Engineer: A phenylalanine sits on a helix at this site, with another right beside it. The target is adenosylcobalamin/alpha-ribazole phosphatase from Halomonadaceae, possibly just one domain of it.

The target sequence is: MSELLPRPFVFLRHGETFFNRAYLIAGSPDVPLTPLGESQARDVGIVLGQQPWSHVAVSTMFRARKTARLALPDSELNFYAGLRERHWGELEKTTIQDPMPYFETPEGGEAWADFQGRVVDSLNELLTRFECPLVVAHSGIFRVICNVTQGHPYGARIGNVAPVWCQPPGSEHEHWQLTPWQA

The starting design, a 66-residue minibinder, is: KREVVVAAFERERRQMGPSPEFDAFFAEVLSSPRLLQIFYDALQSIKREEEEEEDGDDDDDDDDGE

Modelled complex:
């Protein structure tokens, strides 16, 4: 359950939303992209669109769907509820904390174990079926990736529409490598 | 203020098509002075950042032009 299959993939956080710019926790509210977020998605699409992705998996949330549609207007998109952002309950619409209380269960929200479980299950389904899929989702999904590959969810905040190359352990590296993706 | 935010949401709706979840959030924003202000401030912040970049370039060119 908690172990990610050792198969490579590329992760993309959705473009800037109004709540990102305001430093607010979004979670389950379906917050739209800002005009800058739309531009970010189109810009990253210039390089992402040159890659023949075997599969493009997208969170069902509007911000992720819009990002993927703008970046990859001619690609088939496949939507996964398991890749939705963590439900932050009563913390939603409040100021982002540094660090976020990942391991606490917010009132009315998802426990970390449940969130991580559904994310890992969704990623493993993709990694079983597809070679190096593109995954378009949320910062919380990336925190799960960090936790299961690096041992903790903390670290620098992933940038909106900054693709991350997620490489499993191999002959050159004994640990997962999370690095900027370059086409 | 309100009309600027409404325009941004209506553009989004046109581009993405109908969504009850999006419409529900849109209605919540319009009924919340706090959320409305947050959206308005974000739009103005982006506009100011664009103007600052443009003004800097224009100032350099204007100095050469005089």

Analyst: All structures and binding effects here are computed, and would need experiments to confirm them. Each design is compared with the parent sequence, the best one so far.

Engineer: What happens to binding in the I46D variant?

Analyst: It is predicted to go down, so the parent stays. Ile46, on the binder's third helix, rests against the target's Arg21, Thr34 and Pro35. Aspartate keeps no lasting contact, and the binder docks differently. This spot probably suits a nonpolar side chain better than a short, charged one.

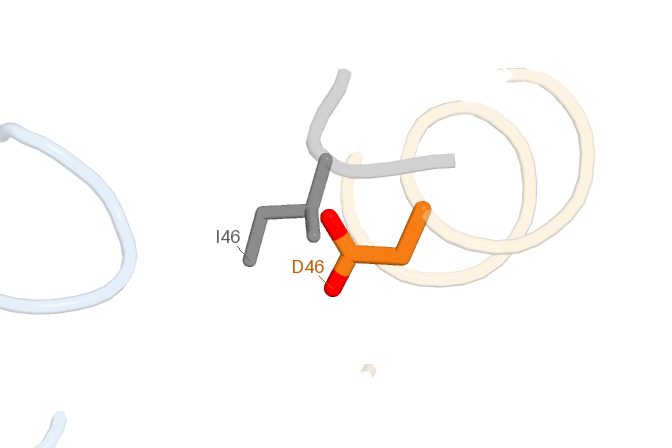
I46D, with the old binder laid onto the new pose and no target residue near enough to draw; close-ups show old side chains gray, new ones orange and target residues blue. Here and below, any dashes link polar atoms that lie close in one sampled model; the description keeps to bonds found in a majority of the models.

Engineer: Is Q15E good or bad news for binding?

Analyst: Good news: predicted binding rises, and this becomes the parent. On the binder's first helix, Gln15 hydrogen-bonds to the target's Lys66. Glutamate makes that a salt bridge, which apparently outweighs sitting near the target's negative Glu38.

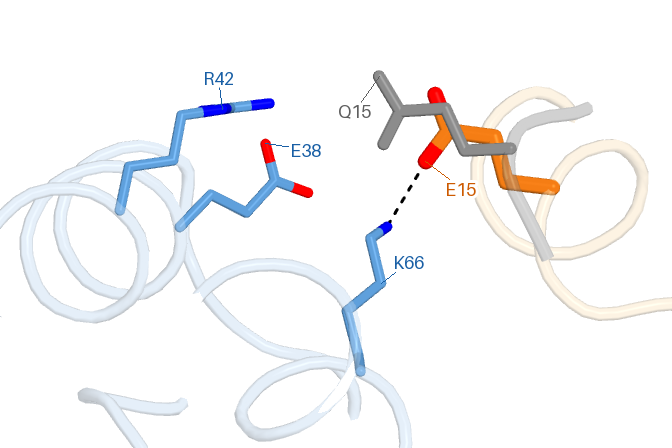
Q15E with the target's Glu38, Arg42 and Lys66.

Engineer: Say we put L43A into the binder. Gain, loss or no real change?

Analyst: A predicted loss, so Leu43 stays. From the binder's third helix it covers the target's Phe18 and Pro35, whereas alanine only grazes Phe18. Other contacts shift, but probably cannot replace that hydrophobic cover.

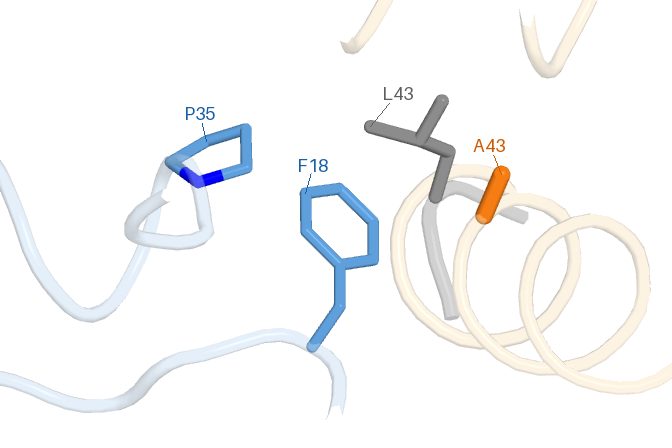
L43A with the target's Phe18 and Pro35.

Engineer: Where does S19D land relative to the parent sequence?

Analyst: Above it in predicted binding, making it the new parent. Ser19, in the loop after the binder's first helix, touches the target's Phe62. Aspartate instead forms a salt bridge with the target's Arg65. That may be the benefit, although it also brings a like charge near the target's Asp30.

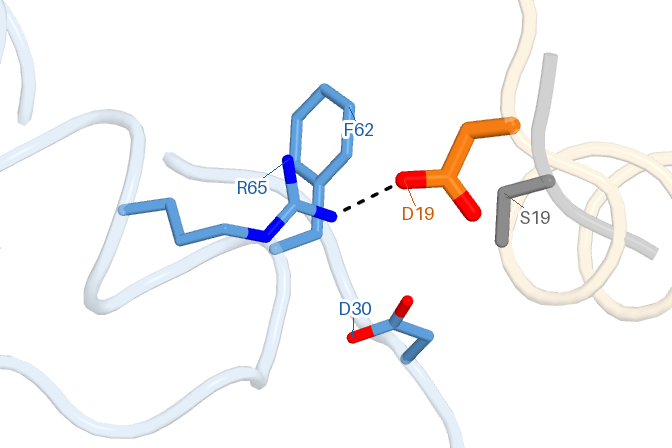
S19D with the target's Asp30, Phe62 and Arg65.

Engineer: What does E21L do to binding?

Analyst: Predicted binding stays put, as does the parent. Glu21, on the binder's second helix, pairs with the target's Arg84 but lies against the target's negative Asp30. Leucine still touches Asp30 and sheds both the attraction and the repulsion, which may cancel out.

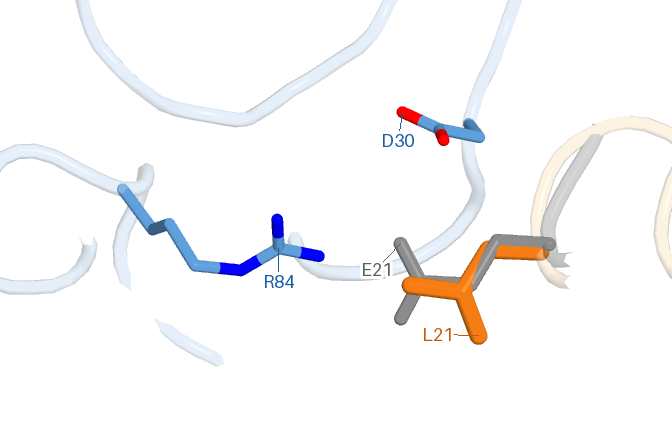
E21L with the target's Asp30 and Arg84.

Engineer: Is E28D good or bad news?

Analyst: Neutral news in the predictions, so Glu28 stays on the binder's second helix. Either acid forms a salt bridge with the target's Lys93, whose flexible side chain presumably accommodates the shorter aspartate.

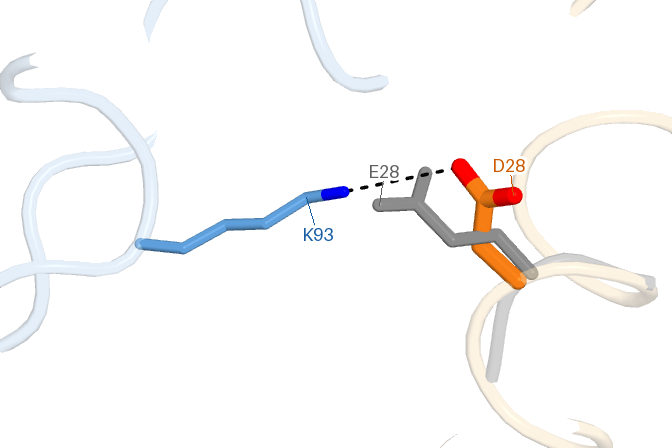
E28D with the target's Lys93.

Engineer: Say we introduce E15Q/E49D. Gain, loss or no real change?

Analyst: A predicted loss, and neither mutation is kept. Binder position 15 drops from a salt bridge to a hydrogen bond with the target's Lys66, while Asp49, on the third helix, retains glutamate's bridge to the target's Arg21. Undoing Q15E is the likelier cause, since that mutation helps alone, but E49D could contribute.

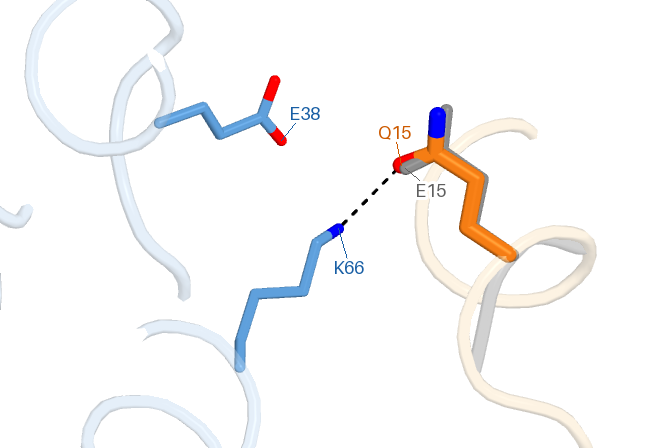
E15Q with the target's Glu38 and Lys66.

Engineer: Where does R34L land against the parent?

Analyst: Below it in the predictions, so Arg34 stays. From the binder's third helix it hydrogen-bonds to the backbone of the target's Lys93. Leucine has no side-chain donor and finds no lasting contact, which plausibly explains the drop.

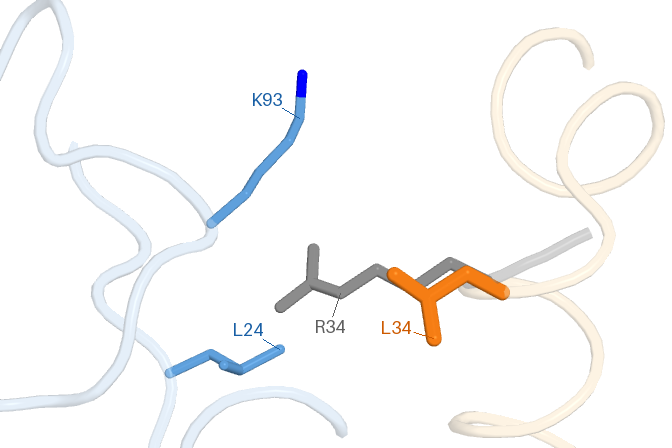
R34L with the target's Leu24 and Lys93.

Engineer: What happens to binding with M16E/F25R?

Analyst: It is predicted to fall sharply, and the parent stands. Met16, on the binder's first helix, lies against the target's Phe62, Arg65 and Lys66. Phe25, on its second, covers the target's Phe19 and the loop from Pro29 to Pro32. With both charged, no reliable docking emerges. Lost hydrophobic packing is a likely reason, but the mutations cannot be separated.

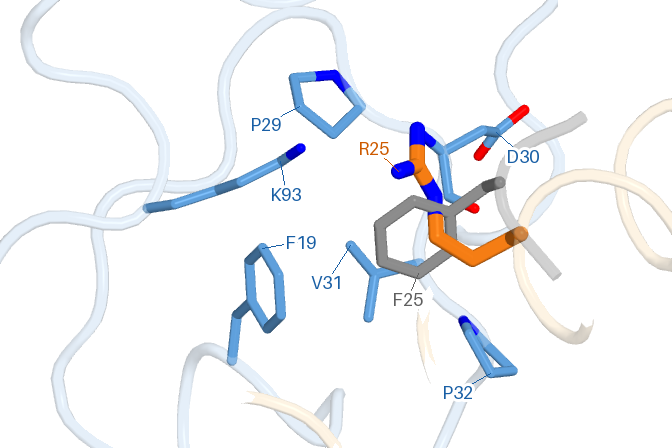
F25R with the target's Phe19, Pro29, Asp30, Val31, Pro32 and Lys93.

Engineer: Is F22I good or bad news for binding?

Analyst: Neither: predicted binding holds, and Phe22 stays. On the binder's second helix, both side chains meet the target's Pro32 and Phe62, so the aromatic ring seems dispensable. Nearby, the binder's Phe26 picks up the contact with Pro32 that its Phe9 loses.

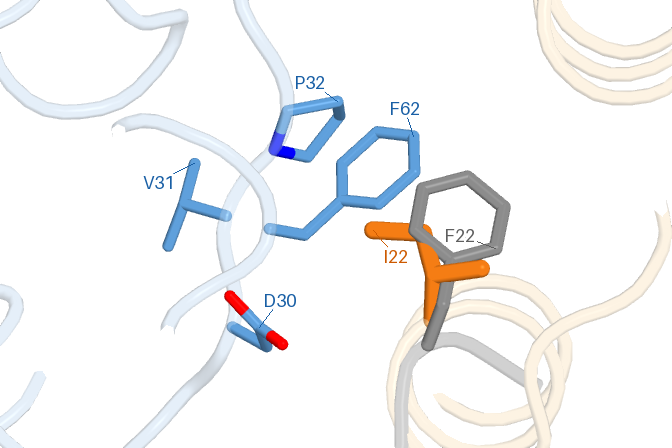
F22I with the target's Asp30, Val31, Pro32 and Phe62.

Engineer: Say we build in F25K/L43I. Gain, loss or no real change?

Analyst: A large predicted loss, so both are dropped. The binder's Phe25 covers the target's Phe19 and neighboring loop, and its Leu43 covers the target's Phe18 and Pro35. The variant has no dependable placement on the target. Both designs that put a charge at position 25 fare badly, suggesting that it needs a hydrophobic residue, though each carries another mutation.

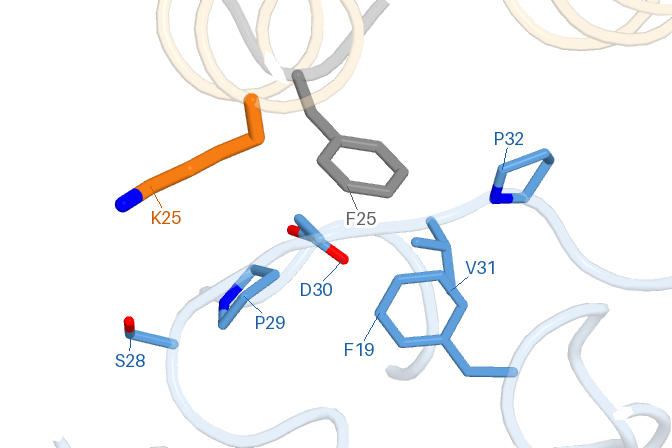
F25K with the target's Phe19 and the loop from Ser28 to Pro32.

Engineer: Where does A8Y/S45E land relative to the parent?

Analyst: Above it in predicted binding, and both mutations enter the parent. Ala8, on the binder's first helix, has no lasting target contact. Tyrosine reaches the target's Phe18 and Pro35, and hydrogen-bonds to the target's Glu38 and Leu33 backbone. On the binder's third helix, Glu45 turns serine's hydrogen bond with the target's Arg21 into a salt bridge. Either or both could account for the gain.

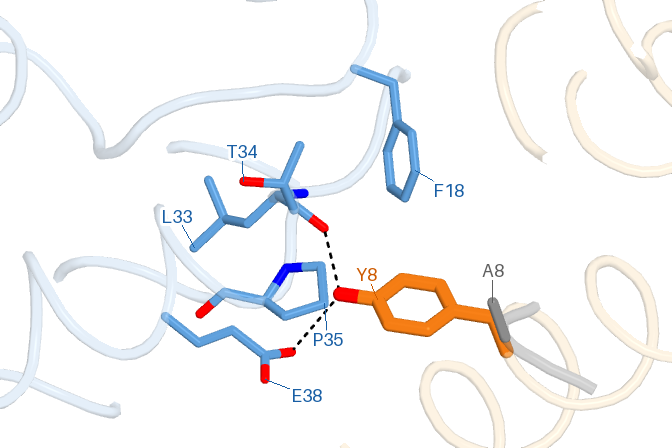
A8Y with the target's Phe18, Leu33, Thr34, Pro35 and Glu38.

Engineer: What happens to binding in the E12L variant?

Analyst: It likely stays level in the predictions, so Glu12 remains. On the binder's first helix, it touches the target's Phe62 and pairs with Lys66, close to the negative Glu38. Leucine lies against the target's Pro32 and Phe62, while the binder's Tyr8 loses its hydrogen bond to Glu38. Added packing and relieved repulsion may offset the lost polar contacts.

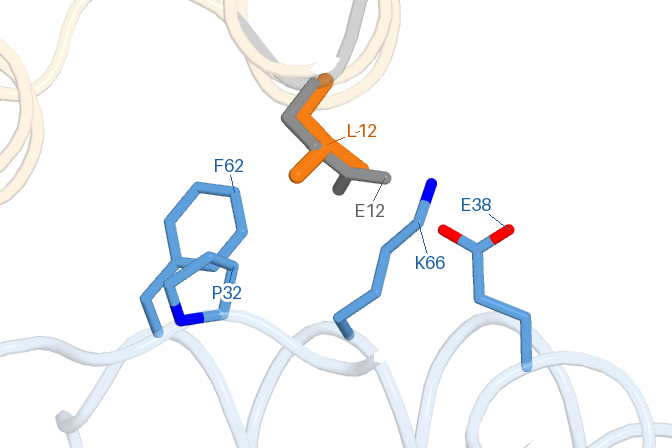
E12L with the target's Pro32, Glu38, Phe62 and Lys66.

Engineer: Is D19A/E45D good or bad news?

Analyst: Neutral news for predicted binding, and the parent is unchanged. The binder's Ala19 gives up the bridge to the target's Arg65, escapes the target's Asp30 and touches its Phe62. The binder's Asp45 only brushes the target's Arg21, and the binder's Phe22 gains a backbone hydrogen bond to Asp30. These changes may compensate, but neither salt bridge looks essential, and the contacts do not fully explain the S19D gain.

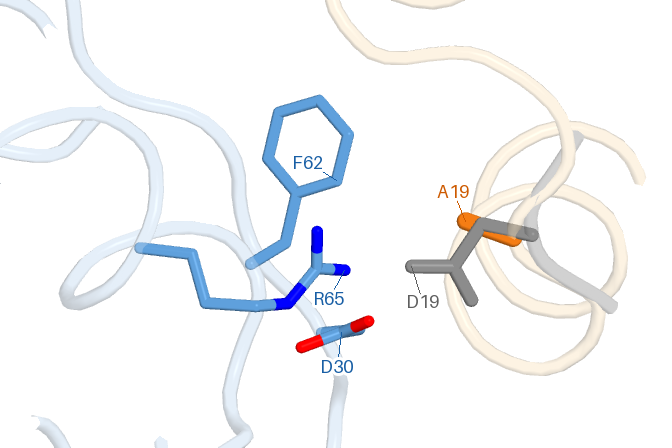
D19A with the target's Asp30, Phe62 and Arg65.

Engineer: Say we introduce Y8I/F22V. Gain, loss or no real change?

Analyst: A large predicted loss, and neither is kept. The binder's Ile8 loses tyrosine's packing and hydrogen bonds, and its Val22 no longer holds the target's Pro32 and Phe62. The binder shifts, and its Met16 leaves the target's Arg65. The smaller side chains probably lack reach, though their separate effects are unknown.

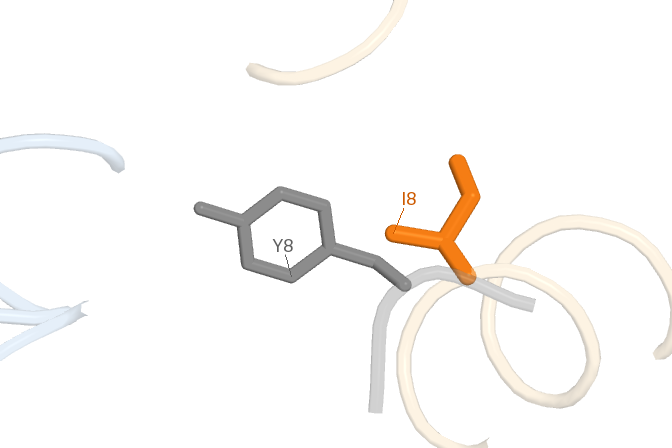
Y8I, with the old binder laid onto the new pose and no target residue near enough to draw.

Engineer: Where does E50I land relative to the parent?

Analyst: On par in the predictions, so Glu50 stays. From the binder's third helix it only skims the target's Pro35, and isoleucine makes no lasting contact. The position seems too peripheral to matter much.

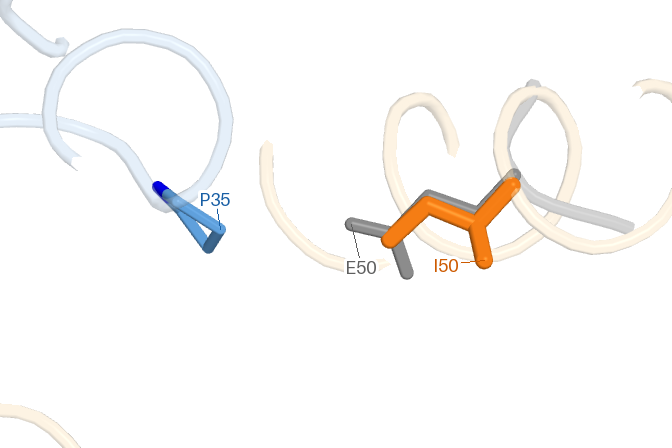
E50I with the target's Pro35.

Engineer: Which design is best overall?

Analyst: The one carrying A8Y/Q15E/S19D/S45E. It is predicted to bind far better than the start, with a confidently modelled interface.

Its sequence is: KREVVVAYFERERREMGPDPEFDAFFAEVLSSPRLLQIFYDALQEIKREEEEEEDGDDDDDDDDGE

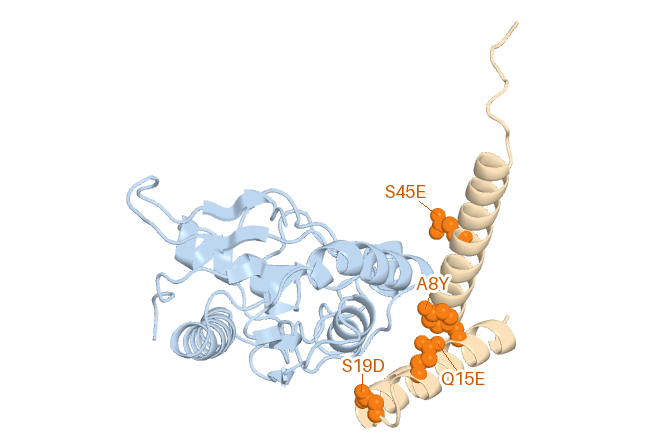
The final complex, with the target pale blue, the binder pale orange and side chains that differ from the start as orange spheres.

Engineer: What does this target want from a binder?

Analyst: The predictions favor hydrophobic cover over the target's Phe18, Phe19, Pro32, Pro35 and Phe62. On the binder, Leu43 and Ile46 have the most direct support, while the case for Tyr8, Met16 and Phe25 rests on paired mutations. Binder position 22 accepts phenylalanine or isoleucine, and the binder's Phe9, Leu35, Phe39 and Ala42 add packing but are untested.

Around that core, the predictions favor binder Glu15 facing the target's Lys66, and a donor such as binder Arg34 for the target's Lys93 backbone. Acids at binder positions 19 and 45 fit the target's Arg65 and Arg21 but appear replaceable, and positions 12, 21, 28 and 50 tolerate the mutations tried. The predictions argue against removing that backbone hydrogen bond, cutting core side chains too short to reach, or placing charges over the hydrophobic patch.